# Fitting a minibinder to an Alicyclobacillus methyltransferase domain

The binder covered a patch of the target made of a short helix, a neighboring strand and the loops around them. This surface mixed hydrophobic side chains with charged ones and with exposed backbone. The target was a methyltransferase small domain-containing protein from Alicyclobacillus, and the binder was a helical minibinder of 68 residues. All structures and binding outcomes here came from computation, and none was measured.

Target sequence: MSATNRALTKRHPYDAYSTPAWVTEAIVREIVWGTDPHILEPCVGQGAILNVLVNSPVVPPAYYDYCEIQEDRDFLTYDFNDRRFDFVITNPPFSLAQEFIERSLTLANCVIMLLRLNFLASRQRKEWWQKHPPTAIHVLTKRPSFTGKGTDATDYAWFVWDTTGRQKRGLYWL

Starting binder: MKKKLKEEHFKSPEKLRKFLKSLGGLGLNFEDFMKALKKVPGLTKEQKQKLTETQLEVAYEIKKEKRK

Here is the predicted structure of the unmutated complex.
């Protein structure tokens, strides 16, 4: 379940779907960031992911950009004017995960997505995965709480697609 | 003595930048920034976007200075 969609249905916008800091902290130390990277957060919400990146000692000084549909920056339609990024990192809306991944792969050298682990296990997505195999999967060994009230009903992982050869490859646990 | 974002800091990118720089690395919290920005009445979407870009520019500058 993506916290983003729940907040947009008016229960407690932004408070109900922020990615917990520990979830983001777990992946940032596994990534080779380089120097002065350009980083896009396609679904910034309340800024939970960017807040961790901006303040983490392992993330270098970086040029950040973002999309947010409530600010008329819909990632799926926004014109980036041939800009490219070193990284895309986000927790995408559940119902739009494939679209977010596909567009991100056209825009960035390394794409990092928080997805439900069972996203791998869909019969309907077999051919899609074969076309878009991730470089690495970092499984969260603890279920995150996106609402602050108990944990989510399912397990999550950070999925990494890397074209630069700099990121580690394989299956990891966080 | 904590410094907090106030409505006056969102009146222009220049005022916001000045306040953020006065904090150094202390109090640079992007979630708090986004919450505060949403409470300011009368800002257009373009004004909010420019202020958010200003916050992110300052974040780069502060982290760059710390790495030196």
């Amino acid at each position: 379940m993506s916290a983003t969609n729940r907040a947009l249905t008016k229960r407690h916008p932004y408070d109900a779907y922020s990615t917990p800091a520990w979830v983001t902290e777990a992946i940032v130390r596994e990534i080779v960031w380089g120097t002065d990277p350009h980083i896009l957060e396609p679904c910034v919400g309340q800024g939970a992911i960017l807040n961790v990146l901006v303040n983490s000692p392992v993330v270098p000084p970086a040029y950040y950009d973002y999309c947010e549909i409530q600010e008329d920056r819909d990632f799926l339609t926004y014109d980036f004017n041939d800009r490219r990024f070193d990284f895309v990192i986000t927790n995408p809306p559940f119902s739009l995960a494939q679209e977010f991944i596909e567009r991100s792969l056209t825009l960035a050298n390394c794409v990092i997505m928080l997805l439900r682990l069972n996203f791998l296990a869909s019969r309907q997505r077999k051919e899609w995965w074969q076309k878009h195999p991730p470089t690495a999967i970092h499984v969260l060994t603890k279920r995150p709480s996106f609402t602050g009230k108990g944990t989510d009903a399912t397990d999550y992982a950070w999925f990494v697609w890397d074209t630069t050869g700099r990121q580690k490859r394989g299956l990891y646990w966080l | 003595m904590k410094k907090k974002l106030k409505e006056e800091h969102f009146k222009s990118p220049e005022k916001l930048r000045k306040f953020l720089k006065s904090l150094g690395g202390l109090g640079l919290n992007f979630e708090d920034f986004m919450k505060a920005l949403k409470k300011v009445p009368g800002l257009t979407k373009e004004q909010k976007q420019k202020l958010t870009e200003t916050q992110l520019e300052v974040a780069y500058e502060i982290k760059k200075e710390k790495r030196k």

Each candidate was made from the baseline, meaning the best design so far, and compared with it. Substitutions always refer to the binder.

## 1. E53K and L56K

In binder helix 4, E53 formed a salt bridge with target R73, and L56 rested against target Y64. Relative to the baseline, the pair was predicted to weaken the association greatly.

The variant could not be placed reliably on the target and was dropped. K53 may have repelled target R73, and K56 may have put a charge into a hydrophobic contact, but the effects were not separated.

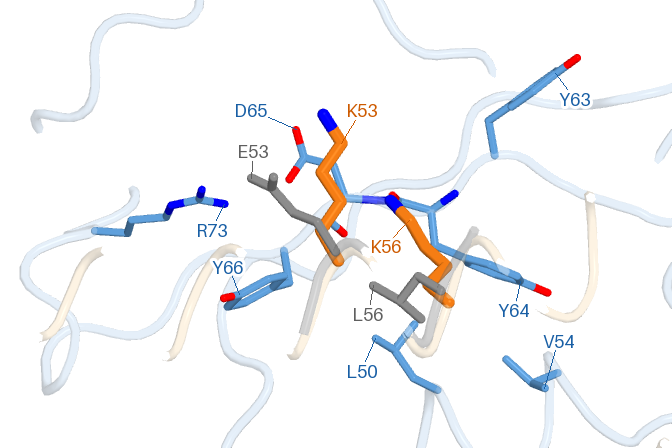
E53K and L56K laid onto the earlier pose near target Y64, Y66 and R73, with old side chains gray, new ones orange and target residues blue. Only one of the repeated predictions is pictured each time, with dashes for its possible hydrogen bonds; the text goes by what most predictions agree on, which may be fewer bonds.

## 2. Y60V and R67F

Binder Y60, in helix 4, hydrogen-bonded to target D36 and Y63, while R67, in the following loop, lay against target P60 and P61. With both substitutions, the binder ranked below the baseline in predicted binding.

V60 touched target A62 and Y64, and F67 kept the proline contacts. The tyrosine's hydrogen bonds disappeared, as did a salt bridge from binder K64 to target D36, which plausibly explained the decline. Neither substitution was kept.

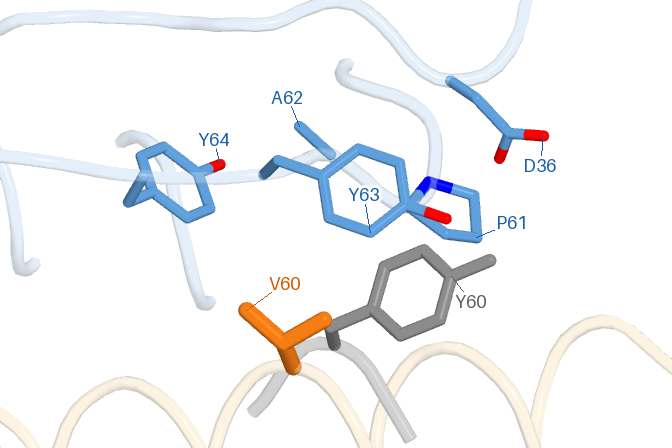
Y60V beside target D36, A62, Y63 and Y64.

## 3. K38R

Binder K38, in helix 3, only grazed target Y14, G45 and Q46. The modelled grip of the K38R variant on the target tightened.

R38 hydrogen-bonded to the backbone of target G45 and formed a salt bridge with target E71. Arginine's broad guanidinium group can engage several acceptors at once, which probably let it link these two loops. This candidate became the baseline.

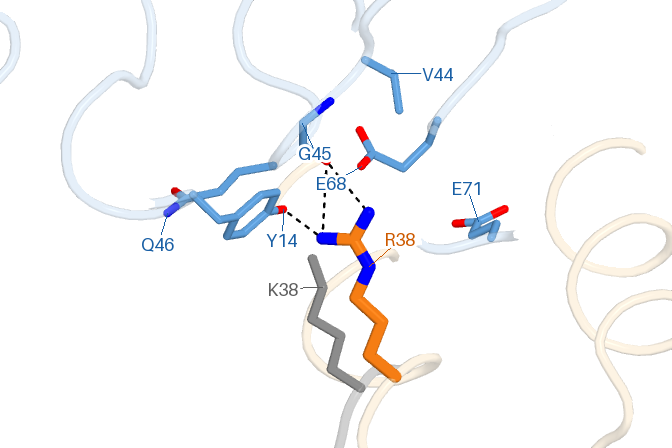
K38R near target G45, Q46 and E71.

## 4. K45Q and R67K

Binder K45, in helix 4, formed a salt bridge with target D72, and R67 hydrogen-bonded to the backbone of target P57 and V59. Together, the substitutions gave a binder expected to be on par with the baseline.

Q45 hydrogen-bonded to the backbone of target Q70, and K67 touched only target P61. The lost bonds were apparently either dispensable or offset by the new one. The baseline stayed.

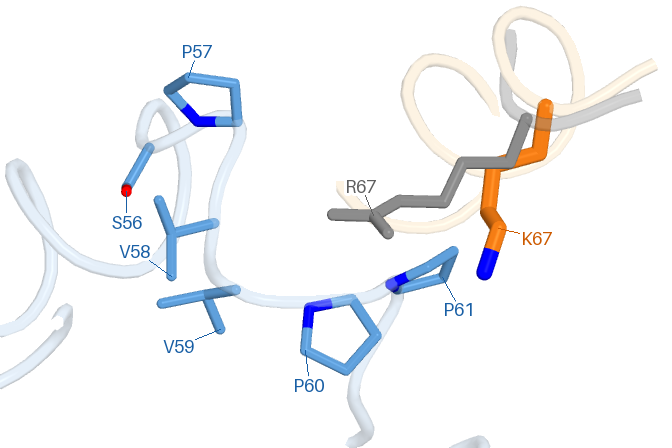
R67K beside the target loop from S56 to P61.

## 5. E31V and Y60R

Binder E31, in helix 3, lay against target G47, A48 and N51, while Y60 hydrogen-bonded to target D36 and Y63. Against the baseline, the pair was predicted to make a better binder.

V31 kept the same neighbors. R60 retained the bond to target Y63, added one to the backbone of target P61 and formed a salt bridge with target D36, which lost its bridge to binder K64. The gain could have come from arginine's bonds, from valine being easier to bury than glutamate, or from both. Both were carried forward.

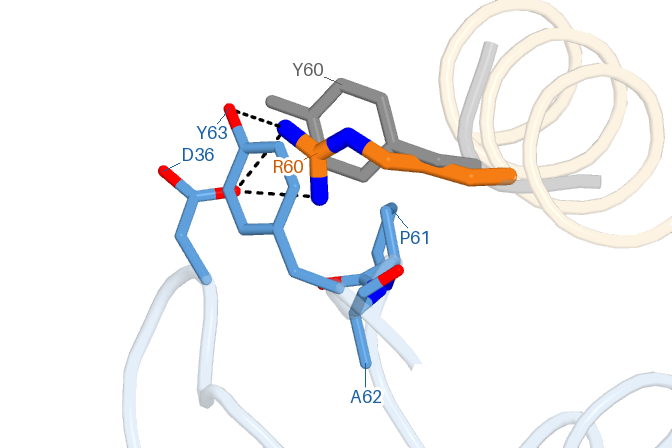
Y60R among target D36, P61, A62 and Y63.

## 6. F30L

Binder F30, in helix 3, sat against target G47, L50 and N51, with its backbone hydrogen-bonded to that asparagine. In models of the complex, the F30L variant bound about as favorably as the baseline.

L30 lost only the contact with target G47, suggesting that a sizeable hydrophobic side chain sufficed without an aromatic ring. The baseline retained F30.

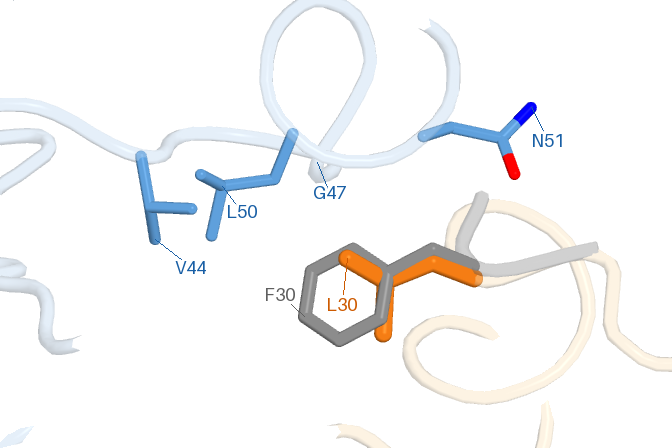
F30L near target G47, L50 and N51.

## 7. F30S and T52Q

Binder F30 covered part of the target helix, and T52, in helix 4, touched target Y66. Relative to the baseline, these substitutions sharply weakened the predicted association.

No dependable binding arrangement emerged, and the candidate was discarded. Serine probably removed useful hydrophobic surface, while the longer, polar glutamine may have fitted poorly against the tyrosine.

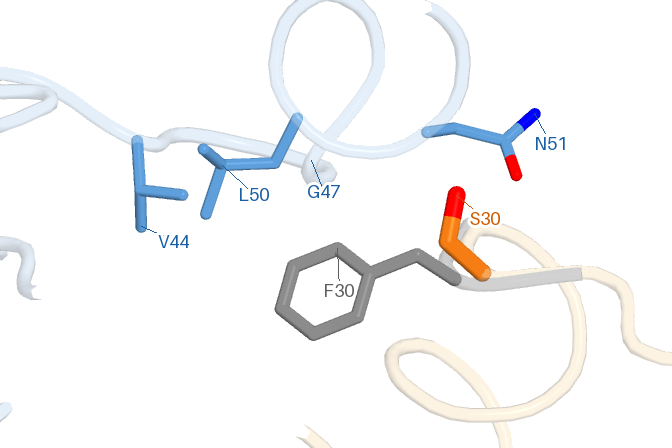
F30S laid onto the earlier pose beside target G47, L50 and N51.

## 8. N29H and T52M

Binder N29, in a loop, brushed target N51, and T52 lay against target Y66. With these substitutions, the binder fell below the baseline in the computed ranking.

H29 gained a hydrogen bond to target N51, and M52 still touched target Y66. However, binder L28 lost its backbone bond to target N55, and V31 lost contact with target N51. Those losses, or extra bulk at position 52, may have outweighed the new bond. Neither substitution was kept.

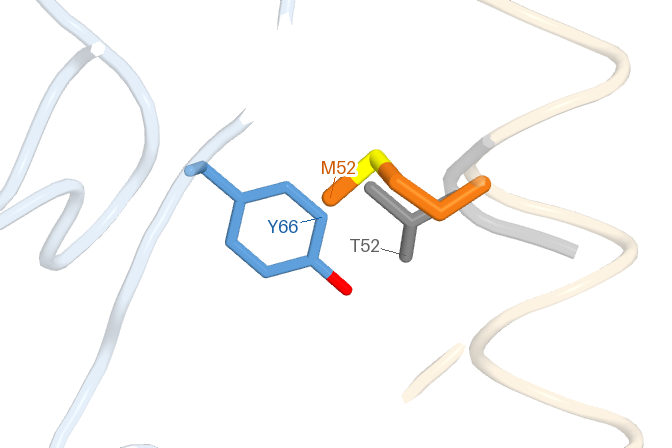
T52M against target Y66.

## 9. E53M and Q55Y

In binder helix 4, E53 paired with target R73, while Q55 had no lasting target contact. The predicted grip of the double variant tightened.

M53 gave up the salt bridge and settled against target D65 and Y66, whereas Y55 found no steady partner. Methionine's flexible, nonpolar chain may have been worth more than the ion pair, although an indirect contribution from Y55 could not be excluded. Both entered the baseline.

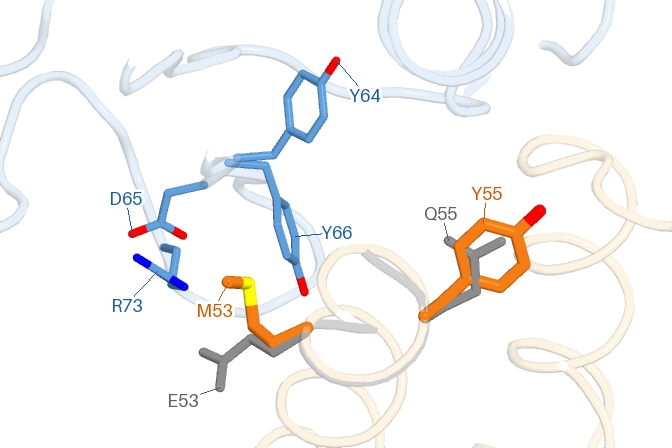
E53M and Q55Y with target D65, Y66 and R73.

## 10. F30S and R60V

Binder F30 touched target G47, L50 and N51, and R60 bonded to target D36, P61 and Y63. The two substitutions gave a binder expected to be poorer than the baseline.

S30 held only target N51, and V60 touched target P61 and Y64 without polar bonds. Shortening both side chains probably cost hydrophobic cover at one site and charge pairing at the other. The baseline stood.

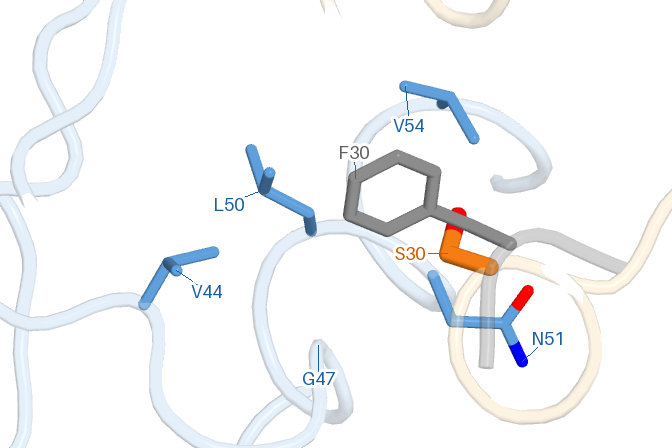
F30S near target G47, L50, N51 and V54.

## 11. M34T

Binder M34, in helix 3, made only glancing contact with target G45, Q46 and E71. Against the baseline, M34T was predicted to leave binding essentially unchanged.

Binder T34 and V31 both met target Q46, while Q49 no longer packed against target E71. These small exchanges may have cancelled out, and M34 stayed.

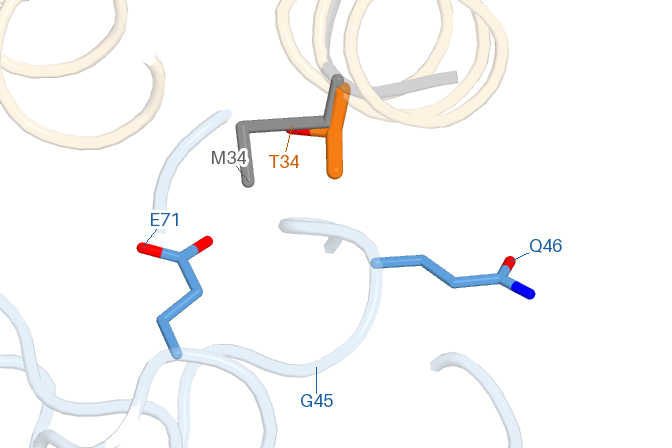
M34T beside target G45, Q46 and E71.

## 12. V31L

Binder V31 rested on target G47 and N51. In the modelled complex, the V31L variant bound about as favorably as the baseline.

L31 additionally reached target Q46 and A48, while binder Q49 again lost its packing against target E71. Extra hydrophobic bulk seemed to offer no net benefit, and V31 remained.

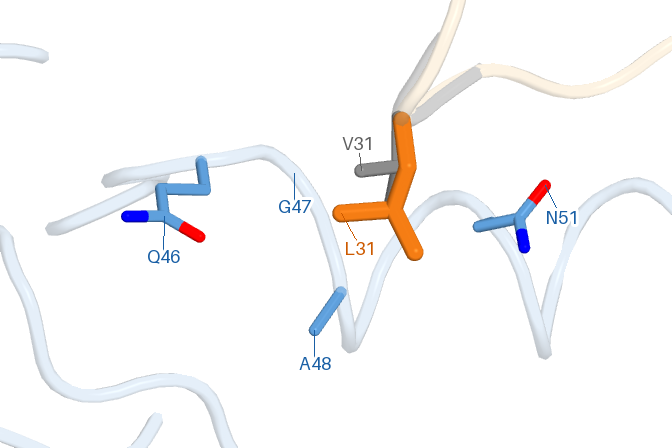
V31L against target Q46, G47, A48 and N51.

## 13. K45N

Binder K45 touched target E71 and formed a salt bridge with target D72. Relative to the baseline, K45N did not appreciably alter the computed association.

N45 still touched target E71 and hydrogen-bonded to target D72. As in candidate 4, a neutral amide appeared able to stand in for the charge. K45 was retained.

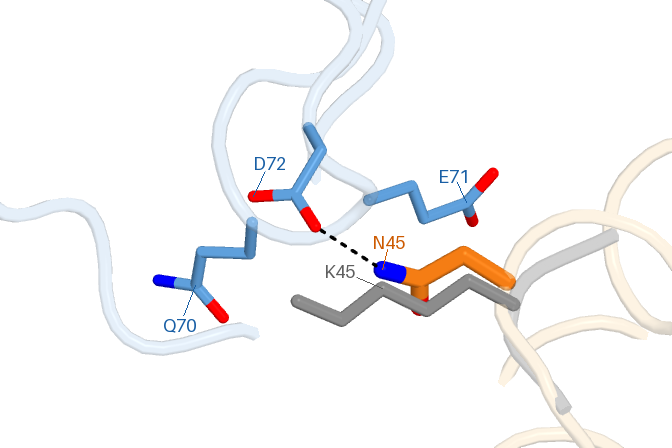
K45N near target Q70, E71 and D72.

## 14. K63L

Binder K63, in helix 4, hydrogen-bonded to the backbone of target L53, V54, S56 and V59, where the target helix ended in a loop. With K63L, the binder ranked far below the baseline in predicted binding.

L63 scarcely reached the target, the binder shifted, and the distant salt bridge from binder K45 to target D72 was lost. A helix's C-terminal end exposes carbonyl oxygens that lysine can cap and leucine cannot, so K63 probably served as an anchor. The substitution was rejected.

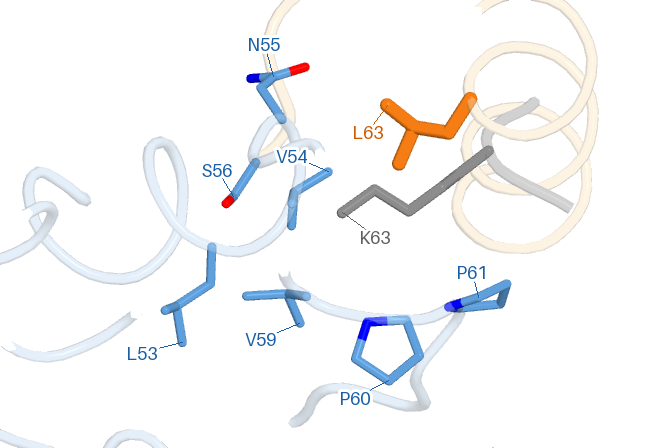
K63L beside target L53, V54, S56 and V59.

## 15. F30I and K63E

Binder F30 lay against target G47, L50 and N51, while K63 capped the target helix. The modelled grip of this variant loosened.

I30 exchanged target G47 for V54, and E63 touched only target P61. Glutamate cannot donate hydrogen bonds to carbonyls, so the lost cap was a likely cause, though F30I may also have mattered. The contacts did not explain why the decline was milder than with K63L. The baseline was unchanged.

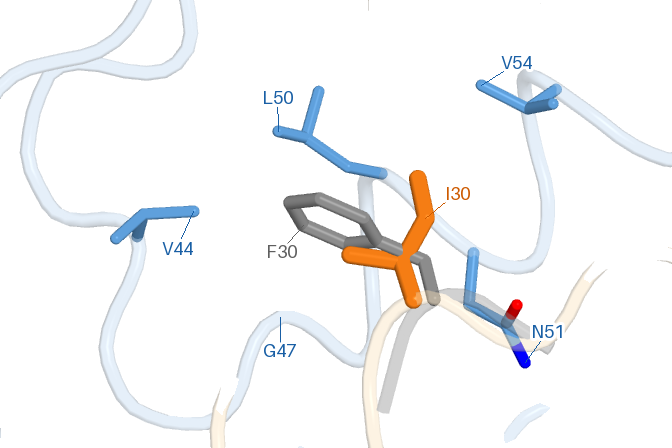
F30I near target G47, L50, N51 and V54.

## The final design and the target's preferences

The best design was candidate 9, which carried E31V, K38R, E53M, Q55Y and Y60R. It was predicted to bind far better than the starting binder, with a confidently modelled interface.

Final binder: MKKKLKEEHFKSPEKLRKFLKSLGGLGLNFVDFMKALRKVPGLTKEQKQKLTMTYLEVAREIKKEKRK

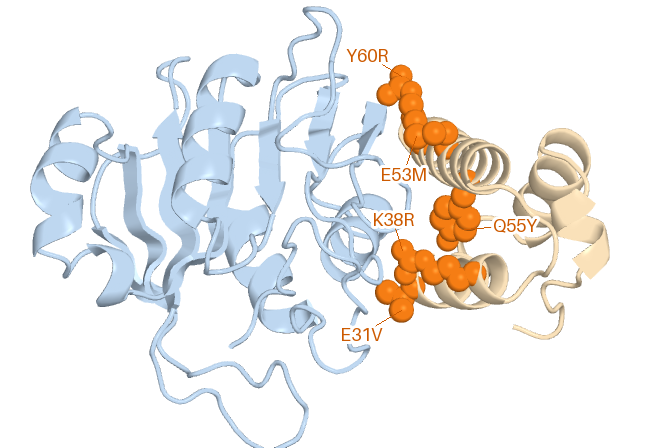
The final complex, with the target pale blue, the binder pale orange and side chains that differ from the start as orange spheres.

The predictions favored binders with long, positive side chains that reached the target's backbone and acidic residues. The clearest cases, each isolated by a single substitution, were lysine at binder position 63, capping the target helix, and arginine at 38, bonding to target G45. Arginine at 60, facing target D36, was favored in combination with valine at 31.

The models also favored nonpolar contact with the target's helix and strand: phenylalanine or leucine at binder position 30, valine or leucine at 31, methionine at 53 (tested only with Y55), and the original T52 and L56. Position 34 tolerated threonine, and position 45 accepted neutral amides.

Above all, the predictions argued against replacing binder K63. Serine at 30, valine at 60, longer side chains at 52 and lysines at 53 and 56 also appeared only in poorer candidates, although each came with a second substitution and its own cost remained uncertain.